Student: The target is a NUDIX hydrolase from Actinomycetes: MTDGLPLSARPRVASGALFVNDVGHVLLVKPTYKDGWDIPGGYVEPGETPIEACEREIREELGLEVHVGNLLVSDWAPSEREGDKLLFVFAGGRLSVEELDAIELQREELEFWEFHAISRFSELMPDRLARRLIAAVDALASNTTAYLEHGLLRT

The starting binder is a nanobody, numbered sequentially along its chain: QLQLVESGGGLVQAGGSLRLSCTASGSTYDMGWFRQGPGKEREFVAYISRSGGYTYYADSVKGRFTISRDNAKNTLYLQMNSLKSEDTAVYYCAAEPGHYFDSEFVWGKGTRVTVSS

Here is the predicted structure of the unmutated complex.
């Protein structure tokens, strides 16, 4: 893509789902090829909406057919090293016992899944992701949507 | 943990050619080349999608450099032609280890290219 394209922001877009259990813990996955834990999700592909991408990633990564709910977080997080990035976190809801029992991890990319309290996030993931997910939990509890930059709330 | 190892750097005369390679320890998604010249910030050189169907180049290297990949070998290439002294840098391979929600590039250790006049 050498020319003829507009000079506008072209972020890579990622979409993920926040699943919370009865005690307020968040479902995390442990990637094979990345340090630290993450939520189910990944990049939005050409021709997809962020919701479609999120549901596709849940299907691919967990083997589950679920519909996500409200948008909890929109995070603008550009990087000079990696370029511009926009991340969406959608409410995944609460998985039933049957759904949890049916989880089939995509073993090429994921090793484990576990529920973790947000108090553990600083040990399990980079600070930017911890801030983003804590904001998502707060948004879920208050039935709002948060706009973030680099995982930090911006009015 | 994904590992990336670059090779093929060395000393080359201006106007010459060099081919860099980067071997990944596992499957990768999008990949790219970056470079850091003496006293400069690391800068983008070239990018290639997972399939190889989409490539993008920094203006400073367009027409001279060609990025390619061989997914069967988990290997990324940079063919560098018509080299100039300003191409002198440590060249780094970068790869997305997967399209995870909070993905970051993994970086190789770099291979040095020196272009003499």

Tutor: Every structure and binding outcome here is a prediction from modelling, not a measurement.

Student: Would you expect the binder swaps Tyr54→Trp + Phe101→Pro to loosen its hold on the target?

Tutor: Yes, the predicted hold is far looser. Binder Tyr54 has no stable contact, but Phe101 fills a largely hydrophobic target pocket including Ala14, Ile39, Leu87, Phe88 and Val89, while its backbone hydrogen-bonds to target Asp38 and Gly41. Proline lacks both the aromatic ring and a backbone NH, making it the likelier culprit, though the swaps come together and the variant cannot be placed reliably.

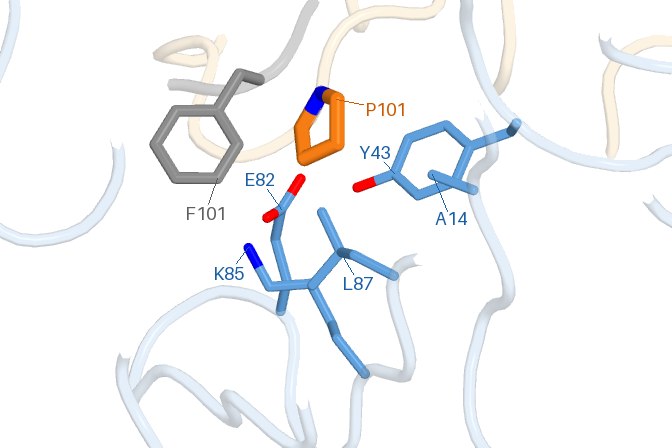
Phe101→Pro near target Ala14, Lys85 and Leu87, with the old binder laid onto the new pose, the old side chain gray, the new one orange and target residues blue. These views use one predicted model apiece and draw its polar contacts as dashes; only those that persist from model to model count as bonds in the text.

Student: Is it true that Ser103→Tyr would leave binding unaffected?

Tutor: No, predicted binding drops sharply. The backbone of binder Ser103 hydrogen-bonds to target Lys85. Tyrosine may be too bulky to allow that approach, but its modelled position is too uncertain to tell.

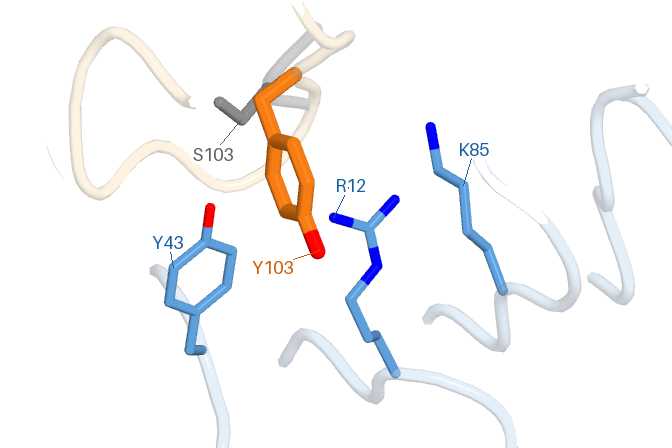
Ser103→Tyr beside target Arg12, Tyr43 and Lys85.

Student: Is His99→Tyr expected to increase affinity?

Tutor: No, a decrease is expected. Binder His99 only grazes the target around Tyr43, Glu57 and Glu61, and the variant has no dependable pose, so the contacts leave this loss unexplained.

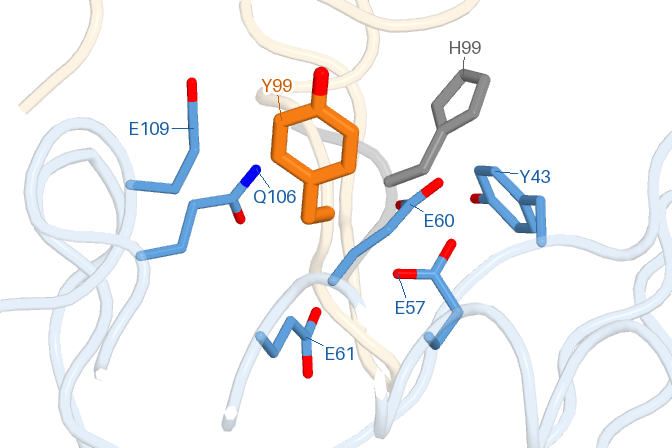
His99→Tyr among target Tyr43, Glu57, Glu61 and Glu109.

Student: Does Glu96→Asp + His99→Lys compromise recognition of the target?

Tutor: No, predicted recognition improves, and this becomes the current lead. The shorter binder Asp96 keeps glutamate's salt bridge to target Arg12, plus its hydrogen bond and packing with target Tyr43. Binder Lys99 now rests against target Glu109, plausibly suiting that acidic neighborhood. Binder Tyr29, Asp30 and Phe105 also gain packing. Neither swap can take the credit alone.

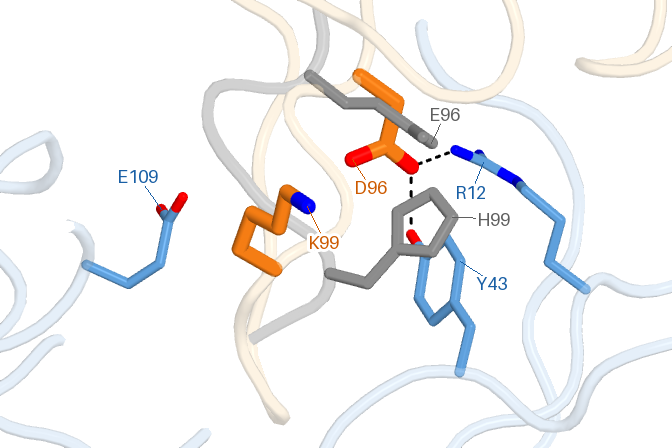
Glu96→Asp + His99→Lys with target Arg12, Tyr43 and Glu109.

Student: How would you classify binding after Tyr47→Gln: increased, decreased or unchanged?

Tutor: Increased, by prediction, so the swap joins the current lead. Binder Tyr47 merely brushes target Arg12, and glutamine adds only faint contact with target Glu82 and Gly83. Some interactions even disappear, including binder Asp102's salt bridge to target Arg132. The contacts don't account for the gain.

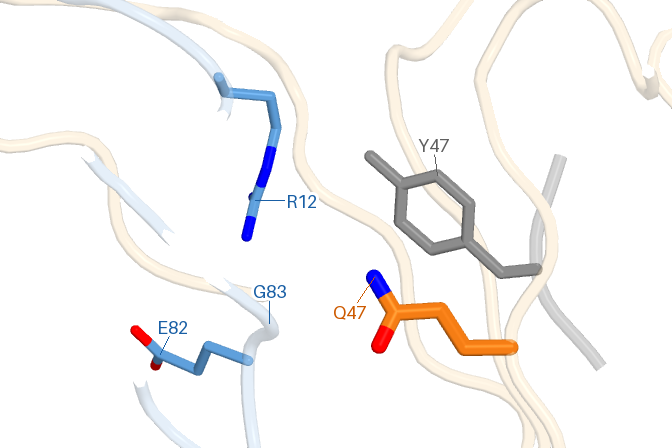
Tyr47→Gln near target Arg12, Glu82 and Gly83.

Student: Is the Tyr100→Arg variant worse at binding than the current lead?

Tutor: Yes, it is predicted to be worse. Binder Tyr100 nestles against target Pro31, Lys34, Glu109 and Leu110, hydrogen-bonding to the target backbone at Tyr33 and Glu109. Arginine forms salt bridges with target Glu61 and Glu109, but stops touching target Lys34, which also loses its salt bridge to binder Asp102. The new charge pairs apparently cannot replace tyrosine's fit.

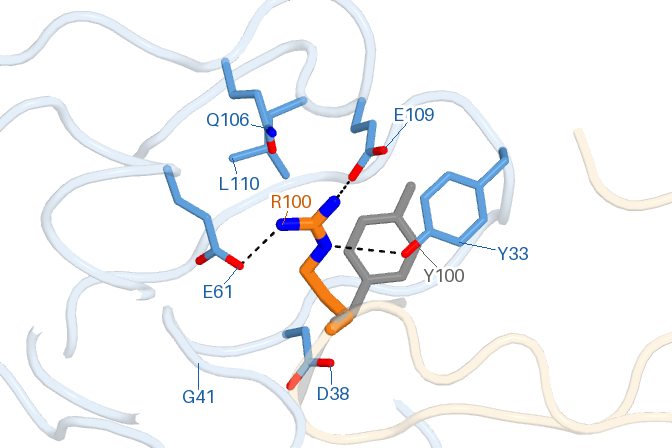
Tyr100→Arg among target Tyr33, Glu61, Glu109 and Leu110.

Student: Would you expect Thr55→Ser + Phe105→Val to loosen the binder's hold?

Tutor: Yes, the modelled hold loosens greatly. Binder Thr55 has no lasting partner, whereas Phe105 lies against target Glu82. Small, branched valine may cover that surface poorly, but with paired swaps and an uncertain pose, the cause stays open.

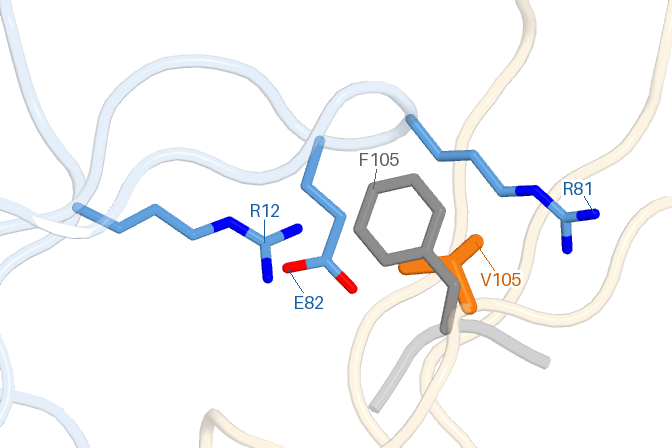
Phe105→Val beside target Arg12, Arg81 and Glu82.

Student: Would Tyr100→His leave binding unaffected?

Tutor: No, computed binding drops. Histidine retains much of tyrosine's packing and adds a hydrogen bond to target Glu61, while binder Asp102 regains its salt bridge to target Arg132. However, the smaller ring no longer leans on target Lys34, which may outweigh those gains.

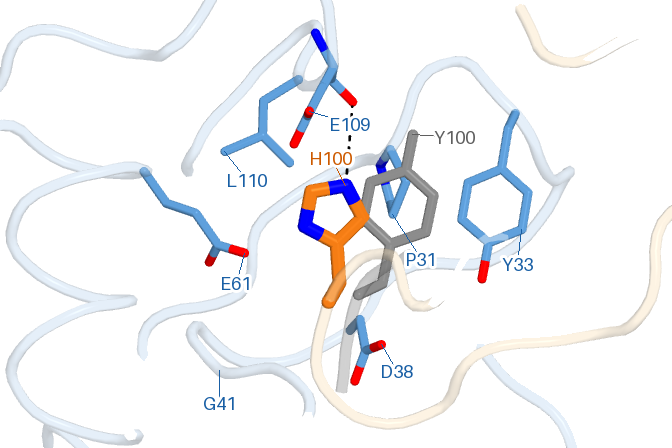
Tyr100→His among target Pro31, Tyr33, Glu61 and Glu109.

Student: Is Tyr56→Phe expected to raise affinity?

Tutor: No, essentially no change is expected, and the swap is not kept. Binder Tyr56 skims target Arg10, while phenylalanine settles against target Pro6. The hydroxyl seems to contribute little.

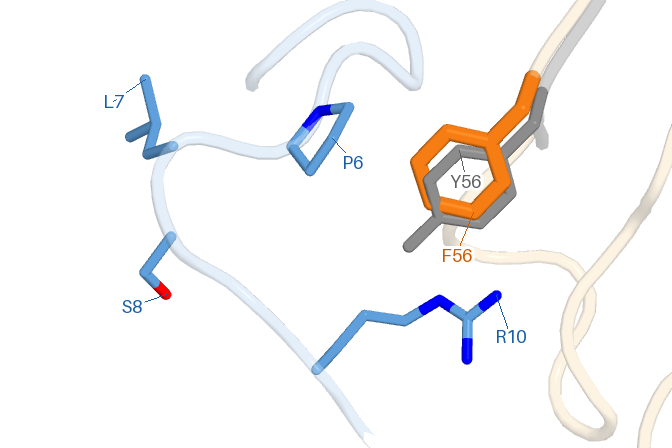
Tyr56→Phe near target Pro6, Leu7, Ser8 and Arg10.

Student: Does Tyr100→Gly + Phe105→Arg compromise recognition?

Tutor: Yes, predicted recognition suffers. Glycine gives up all of tyrosine's packing, offering only a backbone hydrogen bond to target Tyr33. Binder Arg105 makes backbone hydrogen bonds to target Arg81 and Glu82, but brings its positive charge close to target Arg12. The binder also shifts position. Lost packing and charge repulsion could both contribute.

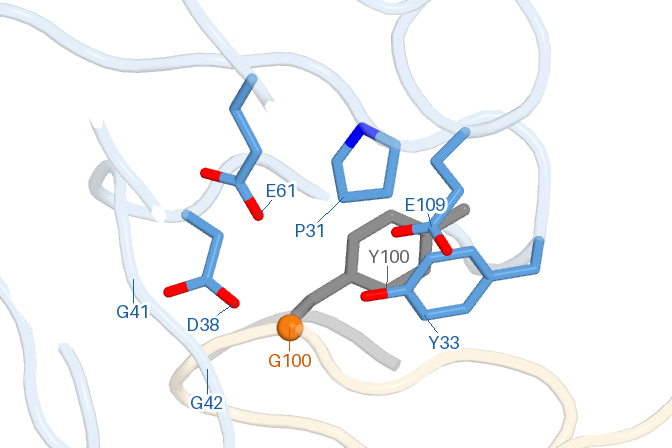
Tyr100→Gly with target Pro31, Tyr33 and Glu109.

Student: Is binding increased, decreased or unchanged by Thr55→Asp?

Tutor: About unchanged in the prediction, so the current lead stands. Threonine makes no consistent contact, and aspartate scarcely reaches target Met1. The position is probably too peripheral for the added charge to matter.

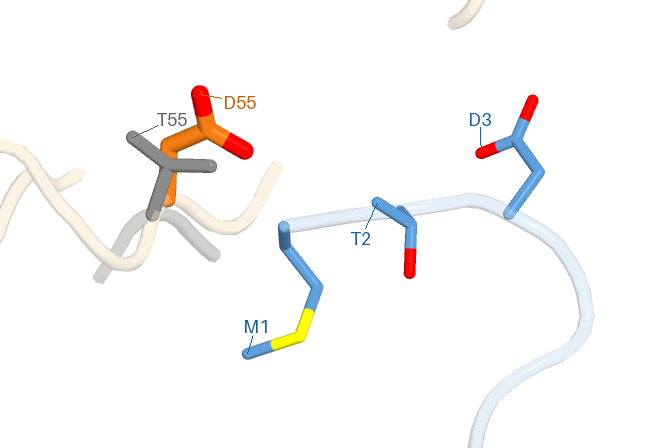
Thr55→Asp near target Met1, Thr2 and Asp3.

Student: Is the Gln47→His variant worse at binding than the current lead?

Tutor: No, it is predicted to bind better and becomes the current lead. Where glutamine makes only glancing contact, histidine packs against target Glu82 and Gly83 and hydrogen-bonds to the backbone of target Arg81. A compact polar ring seems to suit this loop, even though binder Arg50 loses a salt bridge to target Glu45.

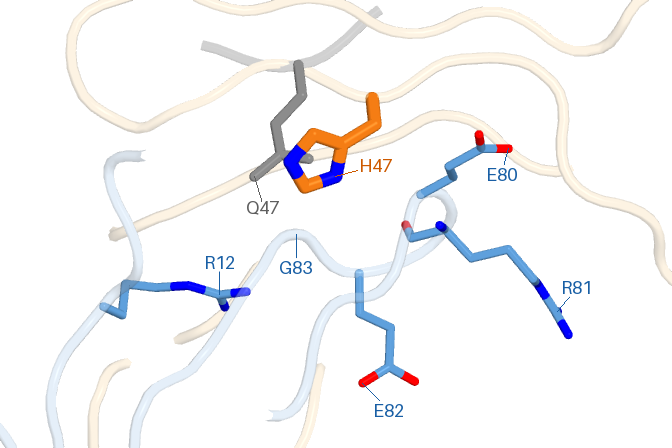
Gln47→His beside target Arg81, Glu82 and Gly83.

Student: Would you expect Asp30→Lys to loosen the hold?

Tutor: Yes, the predicted hold is much weaker. Binder Asp30 forms a salt bridge with target Arg12. Lysine still lies against that arginine, so attraction presumably turns into repulsion. Binder Tyr29, Phe44 and His47 lose some packing too.

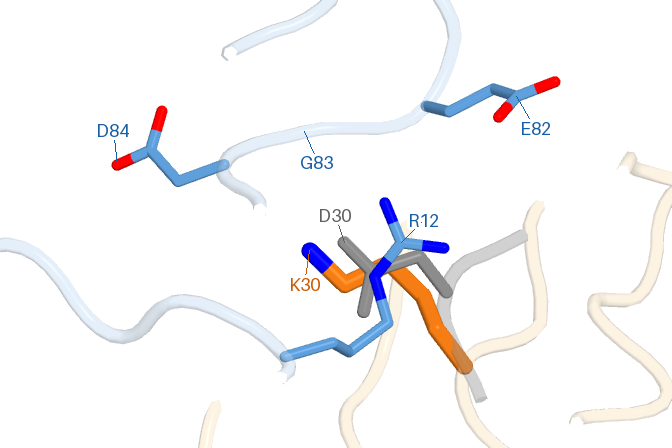
Asp30→Lys near target Arg12, Glu82 and Asp84.

Student: Is it true that Tyr100→Leu would leave binding unaffected?

Tutor: No, modelled binding falls. Leucine finds hydrophobic partners in target Val29, Pro31 and Leu110, but lacks tyrosine's hydrogen bonds and its contact with target Lys34. Binder Phe101 also loses its backbone bond to target Gly41, and binder Asp102 its salt bridge to target Lys34. Tyrosine may therefore help position its neighbors.

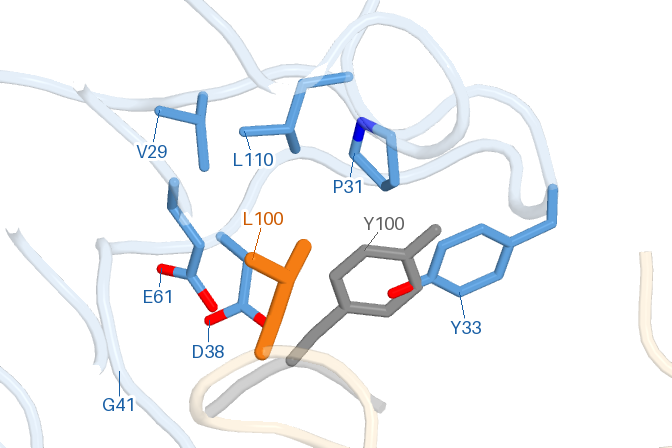
Tyr100→Leu among target Val29, Pro31, Asp38 and Leu110.

Student: Is Phe101→Ser expected to increase affinity?

Tutor: No, a large decrease is expected. Binder Phe101 occupies the hydrophobic pocket, which small, polar serine would probably leave empty. The variant has no trustworthy pose, but this single swap does isolate the importance of position 101.

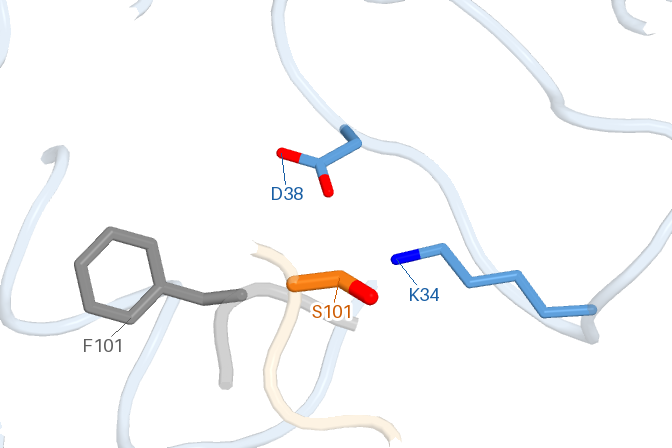
Phe101→Ser near target Lys34 and Asp38, with the old binder laid onto the new pose.

Student: Does Tyr100→His + Phe105→Tyr compromise recognition?

Tutor: Yes, predicted recognition is severely compromised. Binder His100 touches target Pro31 and Tyr33 but gives up target Lys34, Glu109 and Leu110. Binder Tyr105 stays against target Glu82 and reaches target Arg12, while binder His47 loses its grip on target Arg81 and Glu82. Tyr100→His alone hurts an earlier lead, but Phe105→Tyr is not tried alone, so its share is unclear.

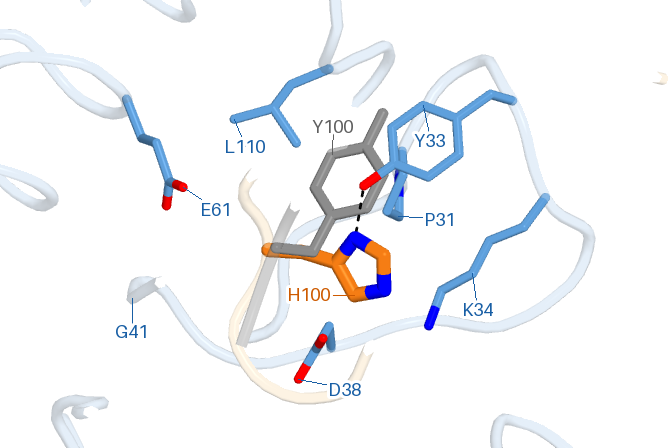
Tyr100→His with target Pro31, Tyr33, Lys34 and Leu110.

Student: Which design comes out best overall?

Tutor: The one carrying Tyr47→His + Glu96→Asp + His99→Lys, with a confidently modelled interface and far better predicted binding than the start: QLQLVESGGGLVQAGGSLRLSCTASGSTYDMGWFRQGPGKEREFVAHISRSGGYTYYADSVKGRFTISRDNAKNTLYLQMNSLKSEDTAVYYCAADPGKYFDSEFVWGKGTRVTVSS

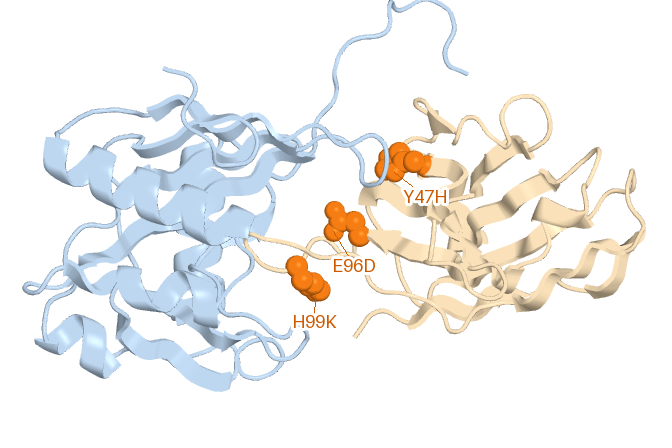
The whole final complex, with the target pale blue, the binder pale orange and side chains that differ from the start as orange spheres.

Student: What does this target want from a binder?

Tutor: The predictions favor phenylalanine at binder position 101 to fill the hydrophobic pocket, and tyrosine at 100 to combine packing with hydrogen bonds. Every replacement tried at 100 loses its packing against target Lys34.

They also favor complementary charges. Binder Asp30 and Asp96 pair with target Arg12, binder Asp102 with target Lys34 and Arg128, and binder Glu104 with target Arg128, although positions 102 and 104 are never varied. In the final complex, binder Lys99 forms a salt bridge with target Glu109. Along the target's loop from Arg81 to Gly83, the preferred binder residues are a compact, hydrogen-bonding histidine at 47 and probably phenylalanine at 105, which is only changed in paired swaps.

Binder positions 55 and 56 tolerate the single swaps tried. The predictions argue against a positive charge at 30, a bulky ring in place of serine at 103, tyrosine at 99, and giving up either Tyr100 or Phe101.